# A nanobody against a Flavobacteriaceae sorting domain protein

An isoleucine on a beta strand lay at the heart of this site, surrounded by other aliphatic side chains and fringed by charged ones. It belonged to the target, a secretion system C-terminal sorting domain-containing protein from unclassified Flavobacteriaceae.

Target sequence: MSCLGLAAQQEAVESFNKNSEEKLAFQLYPNPMTGNTLNIVSDHTGLMSVLVVNILGEVVYETTTYEHFITPNNLKAGIYIVKIMRGGRQGLGRLVVP

Starting nanobody: EVQLLESGGGEVQPGGSLRLSCAASGFTVSSVLMSWYRQAPGKQREWVSIIFLLGLTFYAESVKGRFTISRDNAKNTLYLQMSSLRAEDTAVYYCARPKSLLTDDFDNNADYWGQGTLVTVKP

Here is the predicted structure of the unmutated complex.
Amino acid sequence: MSCLGLAAQQEAVESFNKNSEEKLAFQLYPNPMTGNTLNIVSDHTGLMSVLVVNILGEVVYETTTYEHFITPNNLKAGIYIVKIMRGGRQGLGRLVVP
Amino acid sequence: EVQLLESGGGEVQPGGSLRLSCAASGFTVSSVLMSWYRQAPGKQREWVSIIFLLGLTFYAESVKGRFTISRDNAKNTLYLQMSSLRAEDTAVYYCARPKSLLTDDFDNNADYWGQGTLVTVKP
Repeated sequence: MSCLGLAAQQEAVESFNKNSEEKLAFQLYPNPMTGNTLNIVSDHTGLMSVLVVNILGEVVYETTTYEHFITPNNLKAGIYIVKIMRGGRQGLGRLVVP
Repeated sequence: EVQLLESGGGEVQPGGSLRLSCAASGFTVSSVLMSWYRQAPGKQREWVSIIFLLGLTFYAESVKGRFTISRDNAKNTLYLQMSSLRAEDTAVYYCARPKSLLTDDFDNNADYWGQGTLVTVKP
């Protein structure tokens, strides 16, 4: 799932390079985040890496998962930037924590 | 008053390099988020890169690995080092100060813009 078999890995790398200029279509919910679970639904599947940073640029949460959600505990109230990589594409979004 | 002045644009061959500068006045570049944007002829303006207060950087996928955002706090100047330039990088490049609250639209997330500097990559 991180990459296909060896020959498919080479095709995936070439496809990834061609598709790395396309944005990931995705949604974050709930937003504002009213609990401990943030759903991340995108137009691609597979291994997802997620980085959550505050407005100062401090990384407050980082994970890699095959799921379509994350459970970032201990987020203080505030505005965050969420960076998602999935299927060779990047998504950037705003997350509000009440 | 806030002013942003870009410079360093010019004509370059494919595979070449340029360094863009953005001299800021009226605020300190290290005290806010700073970004580069570009607008190619006939296209909407698109986000290129951002640098956070603590130095973390993000890049659009189309430029990742080829462009580097940085700043010199002593000169109050933001930079964009561009390498491995391609024809599709031809655009007017703008530095920008993001709004105090970020919006969902990163391509328009700024309240102050420079006048831009033109980068032309010729075949």

In the starting complex that isoleucine, Ile81, met the binder's Phe52 from CDR2 and its Leu102 and Phe106 from CDR3. Numbering runs sequentially along each chain and follows no antibody scheme.

All structures and binding changes came from a model's prediction of the interface, with nothing measured. Each mutant was built on the best design so far, called the template, and compared with it.

## Asp107 to Thr

Swapping Asp107 to Thr in CDR3 lowered predicted affinity. The aspartate had formed a salt bridge with Lys23 in a target loop, and the mutant could not be placed reliably. Threonine is neutral, so the lost charge pairing may have been responsible.

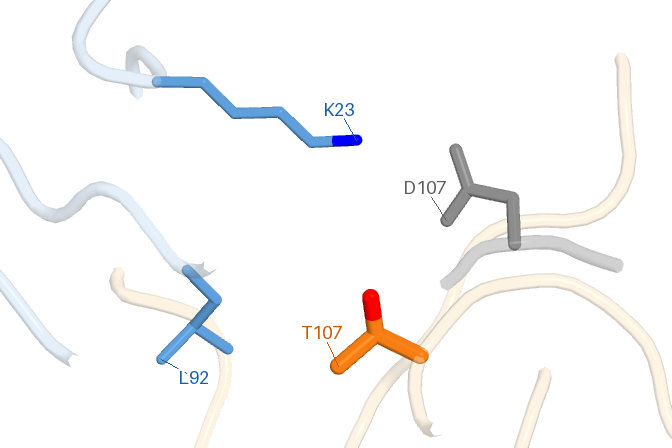
Asp107 to Thr is overlaid on the template's pose near target Lys23 and Leu92, with the old side chain gray, the new one orange and target residues blue. In every panel, a dashed line is a polar contact in that particular model; a bond that most other predictions lack is treated as absent in the text.

## Phe58 to Val and Leu102 to Asn

Computed binding went down with Phe58 to Val in CDR2 and Leu102 to Asn in CDR3. The phenylalanine had rested against target Leu51, Lys83 and Leu92, and the leucine against Ile81. No dependable complex emerged. Valine has less reach and asparagine is polar, so either swap could have thinned the hydrophobic cover over these strands.

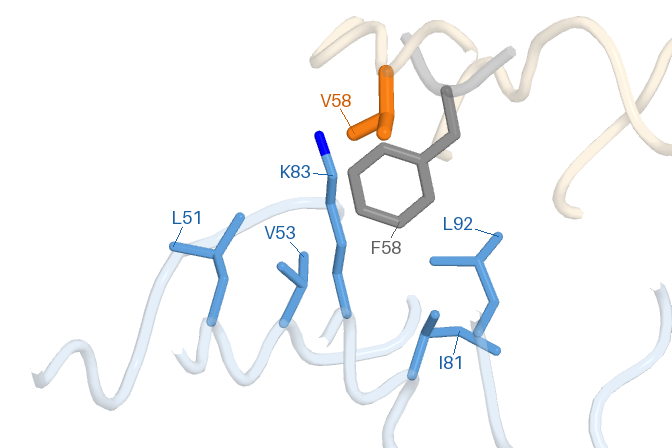
Phe58 to Val is shown with target Leu51, Val53, Ile81, Lys83 and Leu92.

## Leu102 to Trp

The single swap Leu102 to Trp made a poorer predicted binder. Leucine had fitted against target Ile81, whereas the mutant's position was uncertain. Since tryptophan is also hydrophobic, the bulk or flat shape of its ring was the likelier problem.

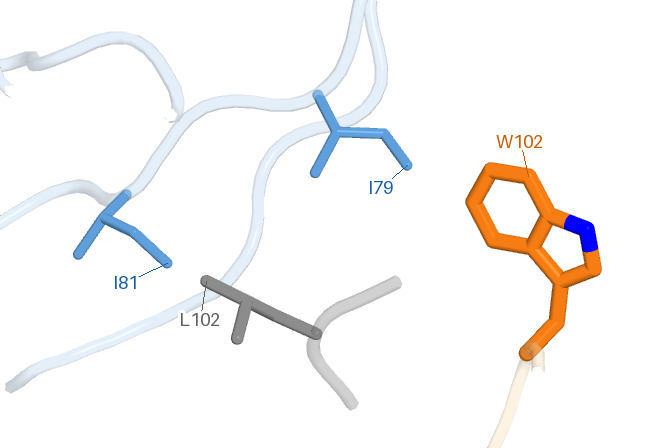
Leu102 to Trp is overlaid on the template's pose beside target Ile79 and Ile81.

## Phe52 to Gly

Predicted affinity fell when CDR2's Phe52 was changed to Gly. The ring had linked Val53 and Ile81 on the target's strands to Leu56 and Gly57 in its loop. Glycine removes the side chain and loosens the backbone, which probably explained why the mutant found no clear docking position.

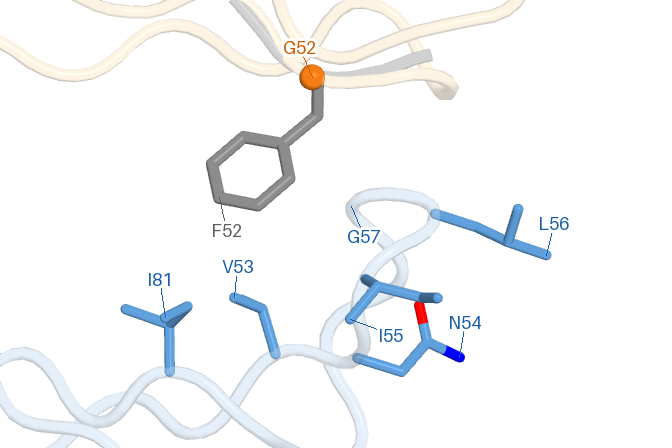
Phe52 to Gly is overlaid on the template's pose among target Val53, Leu56, Gly57 and Ile81.

## Asp107 to Glu

With Asp107 to Glu, computed binding went down. Glutamate kept the negative charge that had paired with target Lys23, yet the complex was too uncertain to show whether the bridge survived. Alongside the threonine mutant, this suggested that aspartate's particular geometry mattered and that charge alone was insufficient.

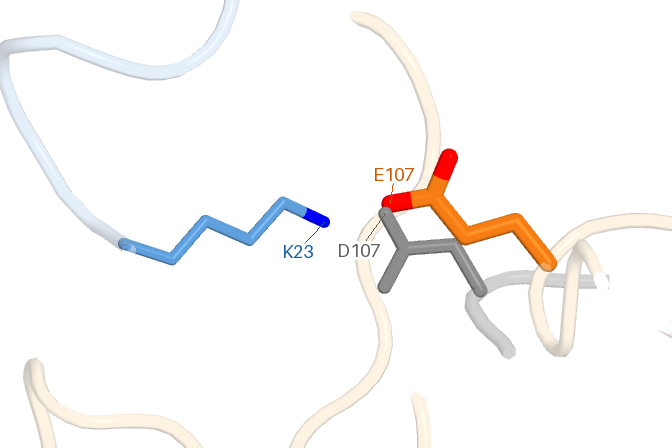
Asp107 to Glu is shown beside target Lys23.

## Leu54 to Lys and Thr103 to Ser

Pairing Leu54 to Lys in CDR2 with Thr103 to Ser in CDR3 raised predicted affinity. Like the leucine, the lysine lay against target Leu56 and shared a backbone-to-backbone hydrogen bond with it, although the contact with target Glu58 lapsed. Thr103 had only grazed target Arg94, and serine made no lasting contact.

The nanobody also shifted, with its Phe52 exchanging target Leu56 for Ile55. A positive charge near Glu58 may have helped, but no salt bridge appeared there, and neither swap could be credited alone. This mutant became the template.

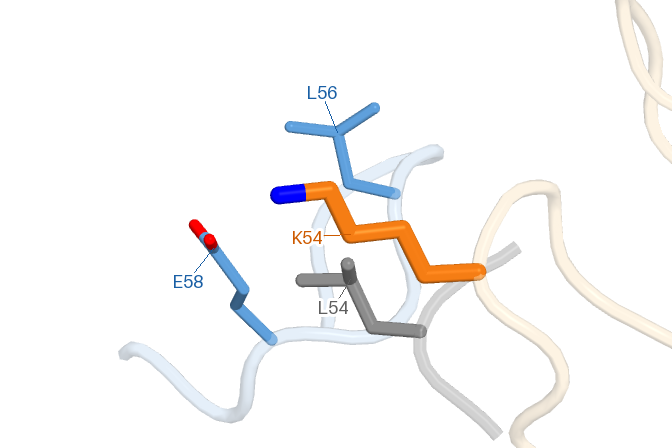
Leu54 to Lys is shown with target Leu56 and Glu58.

## Phe52 to Met and Asn109 to Asp

The mutant carrying Phe52 to Met and Asn109 to Asp was a far poorer predicted binder. Phe52 had touched target Val53, Ile55, Gly57 and Ile81, while Asn109 in CDR3 merely brushed Arg94. The new complex was unresolved. Flexible methionine may have been a poor substitute for a rigid ring, though the added negative charge could also have contributed.

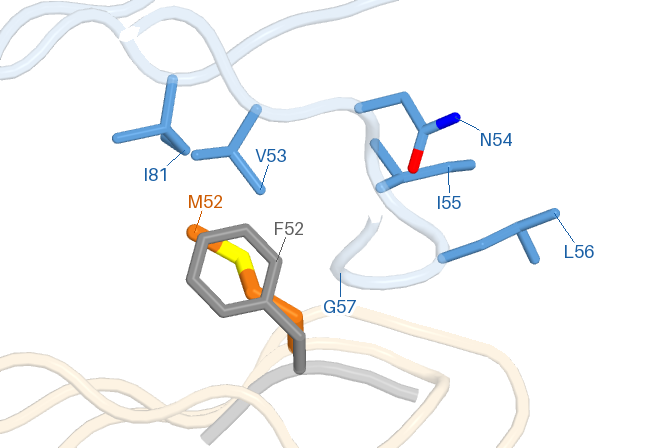
Phe52 to Met is shown among target Val53, Ile55, Gly57 and Ile81.

## Leu53 to Tyr and Phe58 to Asp

Computed binding dropped steeply after the CDR2 swaps Leu53 to Tyr and Phe58 to Asp. Leu53 had leaned on target Ile55 and Leu56, with a backbone hydrogen bond to Ile55, and Phe58 had covered target Leu51, Val53 and Lys83. The mutant gave no trustworthy arrangement. Burying a carboxylate among nonpolar groups was probably costly even with Lys83 nearby, and tyrosine may have crowded the loop.

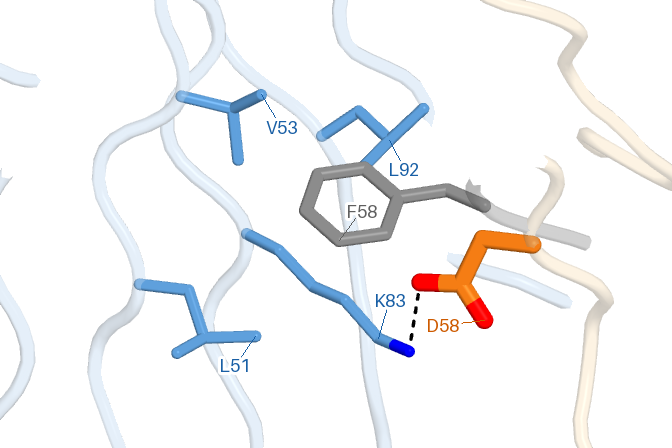
Phe58 to Asp is shown with target Leu51, Val53, Lys83 and Leu92.

## Phe52 to Trp and Lys54 to Ile

Combining Phe52 to Trp with Lys54 to Ile sent predicted affinity sharply down. Both original residues had engaged the target loop spanning Ile55 to Gly57, and their replacements left the docking in doubt. The indole may have been too large for that space, or beta-branched isoleucine may have disturbed the backbone hydrogen bond to target Leu56.

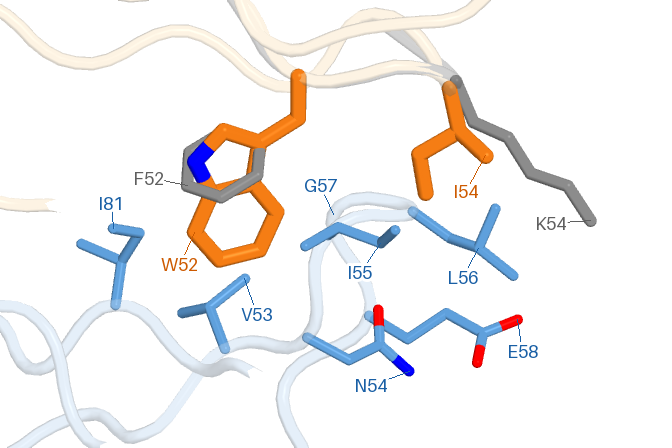
Phe52 to Trp and Lys54 to Ile are overlaid on the template's pose beside target Val53 through Glu58 and Ile81.

## Phe52 to His and Lys54 to His

A much poorer predicted binder resulted from Phe52 to His together with Lys54 to His. The earlier contacts with the target's loop and Ile81 could no longer be traced with confidence. Histidine is more polar than phenylalanine and, unlike lysine, mostly uncharged at neutral pH, so it plausibly served neither role.

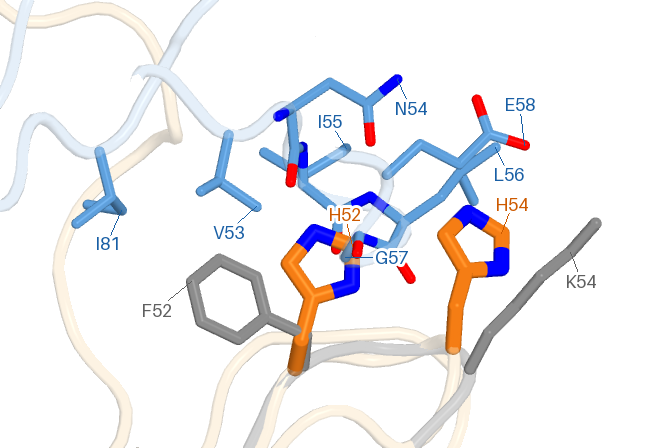
Phe52 to His and Lys54 to His are overlaid on the template's pose beside target Val53 through Glu58 and Ile81.

## Lys54 to Tyr

On its own, Lys54 to Tyr brought computed binding far down. Lysine had contacted target Leu56 and hydrogen-bonded to its backbone, while the mutant lacked a well-defined placement. Tyrosine can make the same backbone bond, so the cause presumably lay in ring bulk or in the loss of positive charge near target Glu58. Position 54 could therefore have contributed to both preceding losses.

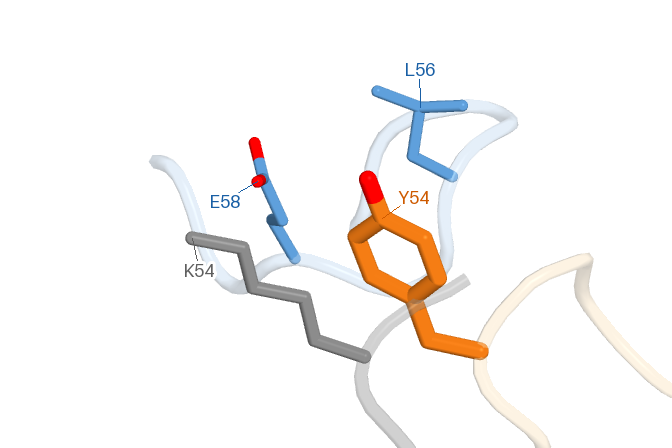
Lys54 to Tyr is shown with target Leu56 and Glu58.

## Phe106 to Trp

Changing Phe106 to Trp in CDR3 made a better predicted binder. In the shifted template, the phenylalanine no longer held a consistent contact with the target. Tryptophan reached target Ile81 and Leu92, probably because its larger ring spanned the gap.

Elsewhere on the binder, Phe52 regained target Leu56, Lys54 formed a salt bridge with target Glu58, and framework Glu61 met target Gln90. Trp106 was carried forward in the new template.

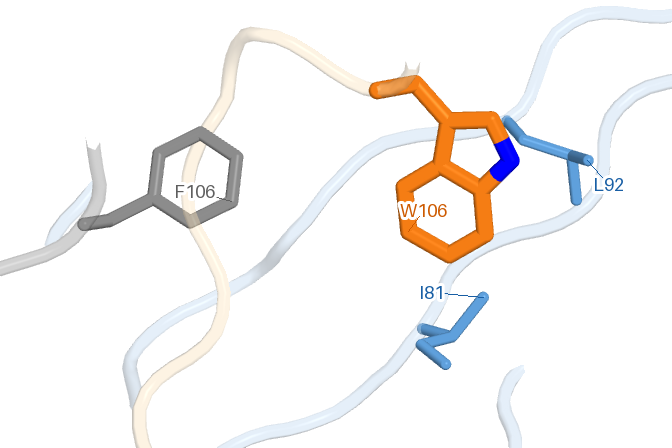
Phe106 to Trp is shown against target Ile81 and Leu92, with the old binder overlaid on the new pose.

## Leu33 to Met and Leu102 to Gln

Predicted affinity fell a long way with Leu33 to Met in CDR1 and Leu102 to Gln. Leu33 had only skimmed target Ile55, but Leu102 had pressed against target Ile81 and Arg94 and made a backbone hydrogen bond to the arginine. No convincing complex was found. A polar amide beside Ile81 seemed the likelier cause, although the methionine was not tested separately.

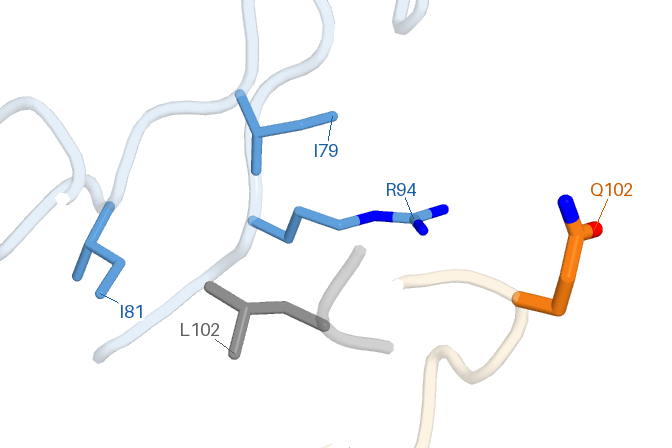
Leu102 to Gln is overlaid on the template's pose near target Ile79, Ile81 and Arg94.

## Leu56 to Gln

Swapping the binder's own Leu56 to Gln greatly reduced computed binding. This CDR2 leucine had lain over target Val53 and Gly57, and without it the binding mode became uncertain. Glutamine is similar in size, which pointed to a need for nonpolar surface at this spot.

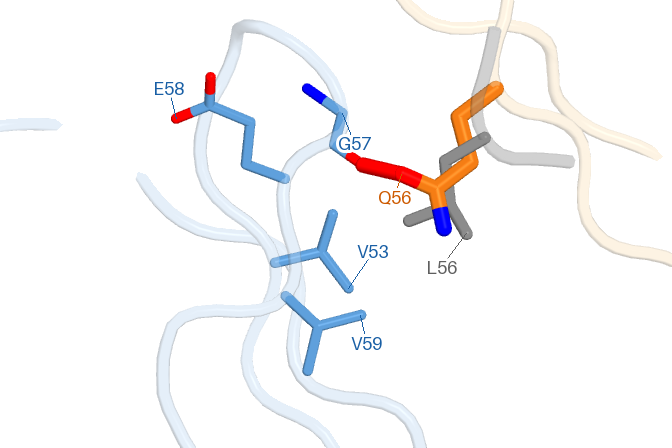
Binder Leu56 to Gln is shown with target Val53, Gly57, Glu58 and Val59.

## Leu33 to Ile and Leu102 to Phe

Together, Leu33 to Ile and Leu102 to Phe gave a far poorer predicted binder. Neither the light touch on target Ile55 nor the contacts with target Ile81 and Arg94 could be confirmed in the mutant. Both swaps preserved hydrophobicity, so shape was probably at issue, as it had seemed to be with tryptophan at position 102.

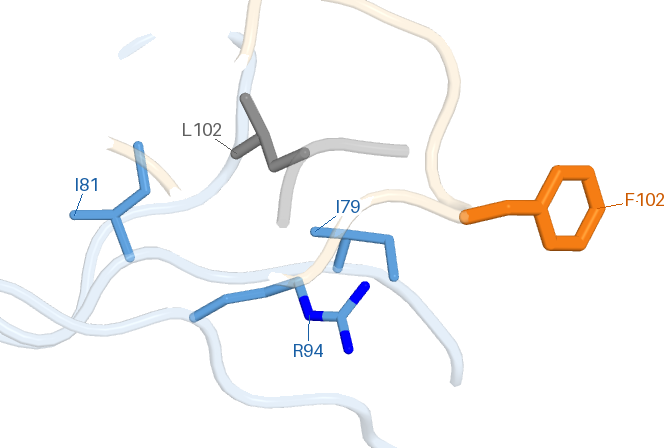
Leu102 to Phe is overlaid on the template's pose near target Ile79, Ile81 and Arg94.

## Pro98 to Leu

Predicted affinity rose sharply with Pro98 to Leu in CDR3. Neither residue had a persistent contact with the target, so direct interactions did not explain the gain. New contacts appeared elsewhere: binder Leu33 with target Ile55, binder Phe52 with target Asn54, and binder Leu102 with target Ile79.

Proline restricts the backbone, and replacing it may have let CDR3 and its neighbours settle more closely. This mutant took over as the template.

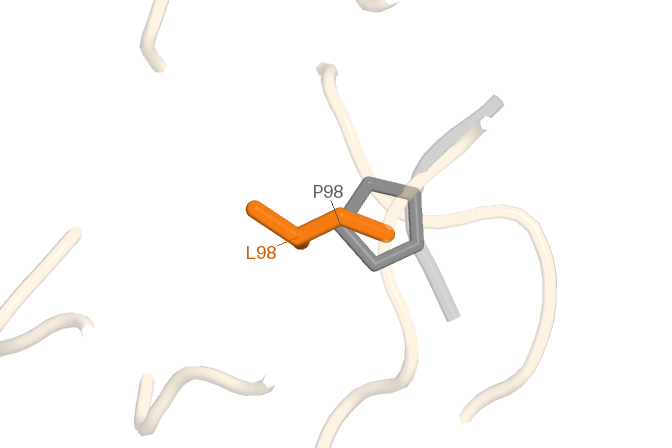
Pro98 to Leu is shown with no target residue near enough to be drawn.

## Leu101 to Trp

Computed binding went down steeply when CDR3's Leu101 was changed to Trp. Leucine had nestled against target Ile79 and made a backbone hydrogen bond to target Arg94, whereas tryptophan made only glancing contact with either. Binder Phe52 also lost target Asn54, and binder Leu102 lost Ile79. The large ring appeared to undo part of the fit gained with Leu98.

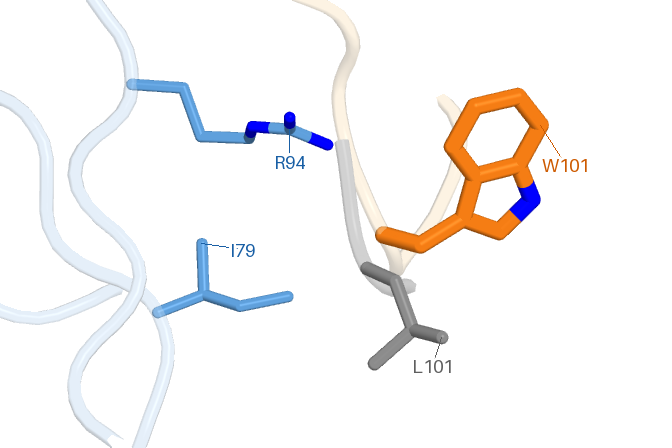
Leu101 to Trp is shown with target Ile79 and Arg94.

## Phe58 to Tyr

The swap Phe58 to Tyr caused a large fall in predicted affinity. The phenyl ring had sat among target Leu51, Val53, Lys83 and Leu92, and the mutant could not be docked with confidence. Tyrosine adds only a hydroxyl, which perhaps found neither room nor a hydrogen-bonding partner there.

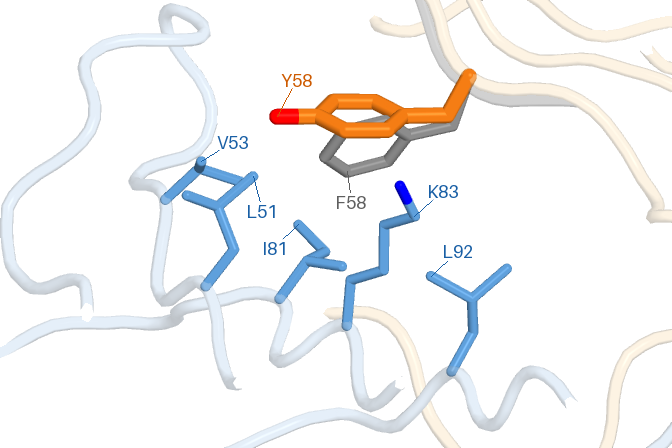
Phe58 to Tyr is overlaid on the template's pose among target Leu51, Val53, Ile81, Lys83 and Leu92.

## The final design

The best design carried Leu54 to Lys, Pro98 to Leu, Thr103 to Ser and Phe106 to Trp. It was a far better predicted binder than the starting nanobody, and its interface was modelled with confidence.

Final sequence: EVQLLESGGGEVQPGGSLRLSCAASGFTVSSVLMSWYRQAPGKQREWVSIIFLKGLTFYAESVKGRFTISRDNAKNTLYLQMSSLRAEDTAVYYCARLKSLLSDDWDNNADYWGQGTLVTVKP

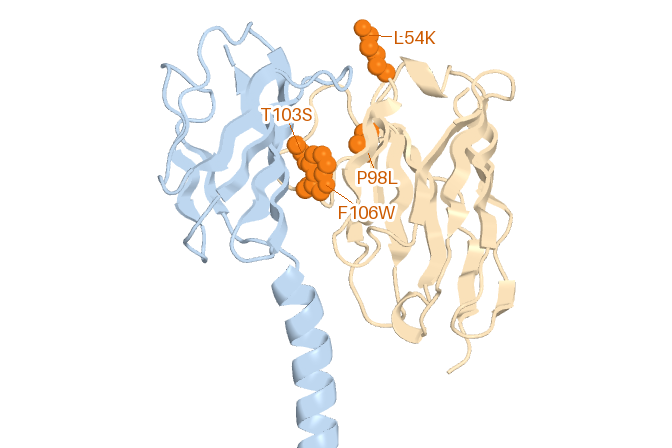
The final complex is shown with the target pale blue, the binder pale orange and the side chains that differ from the start as orange spheres.

## What this target wanted from a binder

The predictions favored closely fitted hydrophobic side chains over the target's strands. In CDR2 these were Phe52 between target Ile81 and the adjoining loop, Leu56 on target Val53, and Phe58 across target Leu51 and Leu92. In CDR3 they were leucines at 101 and 102 around target Ile79, and tryptophan at 106 against target Ile81 and Leu92. Away from the contact surface, leucine was preferred to proline at binder position 98.

Around this core, the favored design paired its Lys54, Asp104 and Asp107 with target Glu58, Arg94 and Lys23, respectively. Its backbone also hydrogen-bonded to target Leu56, Gln90 and Arg94.

The predictions argued against polar side chains at binder positions 56, 58 and 102, aromatic rings at 54, 101 and 102, and replacing Phe52 or Asp107, though some of that evidence came from paired swaps. A larger ring improved computed binding only at position 106, where the existing one had lost touch with the target.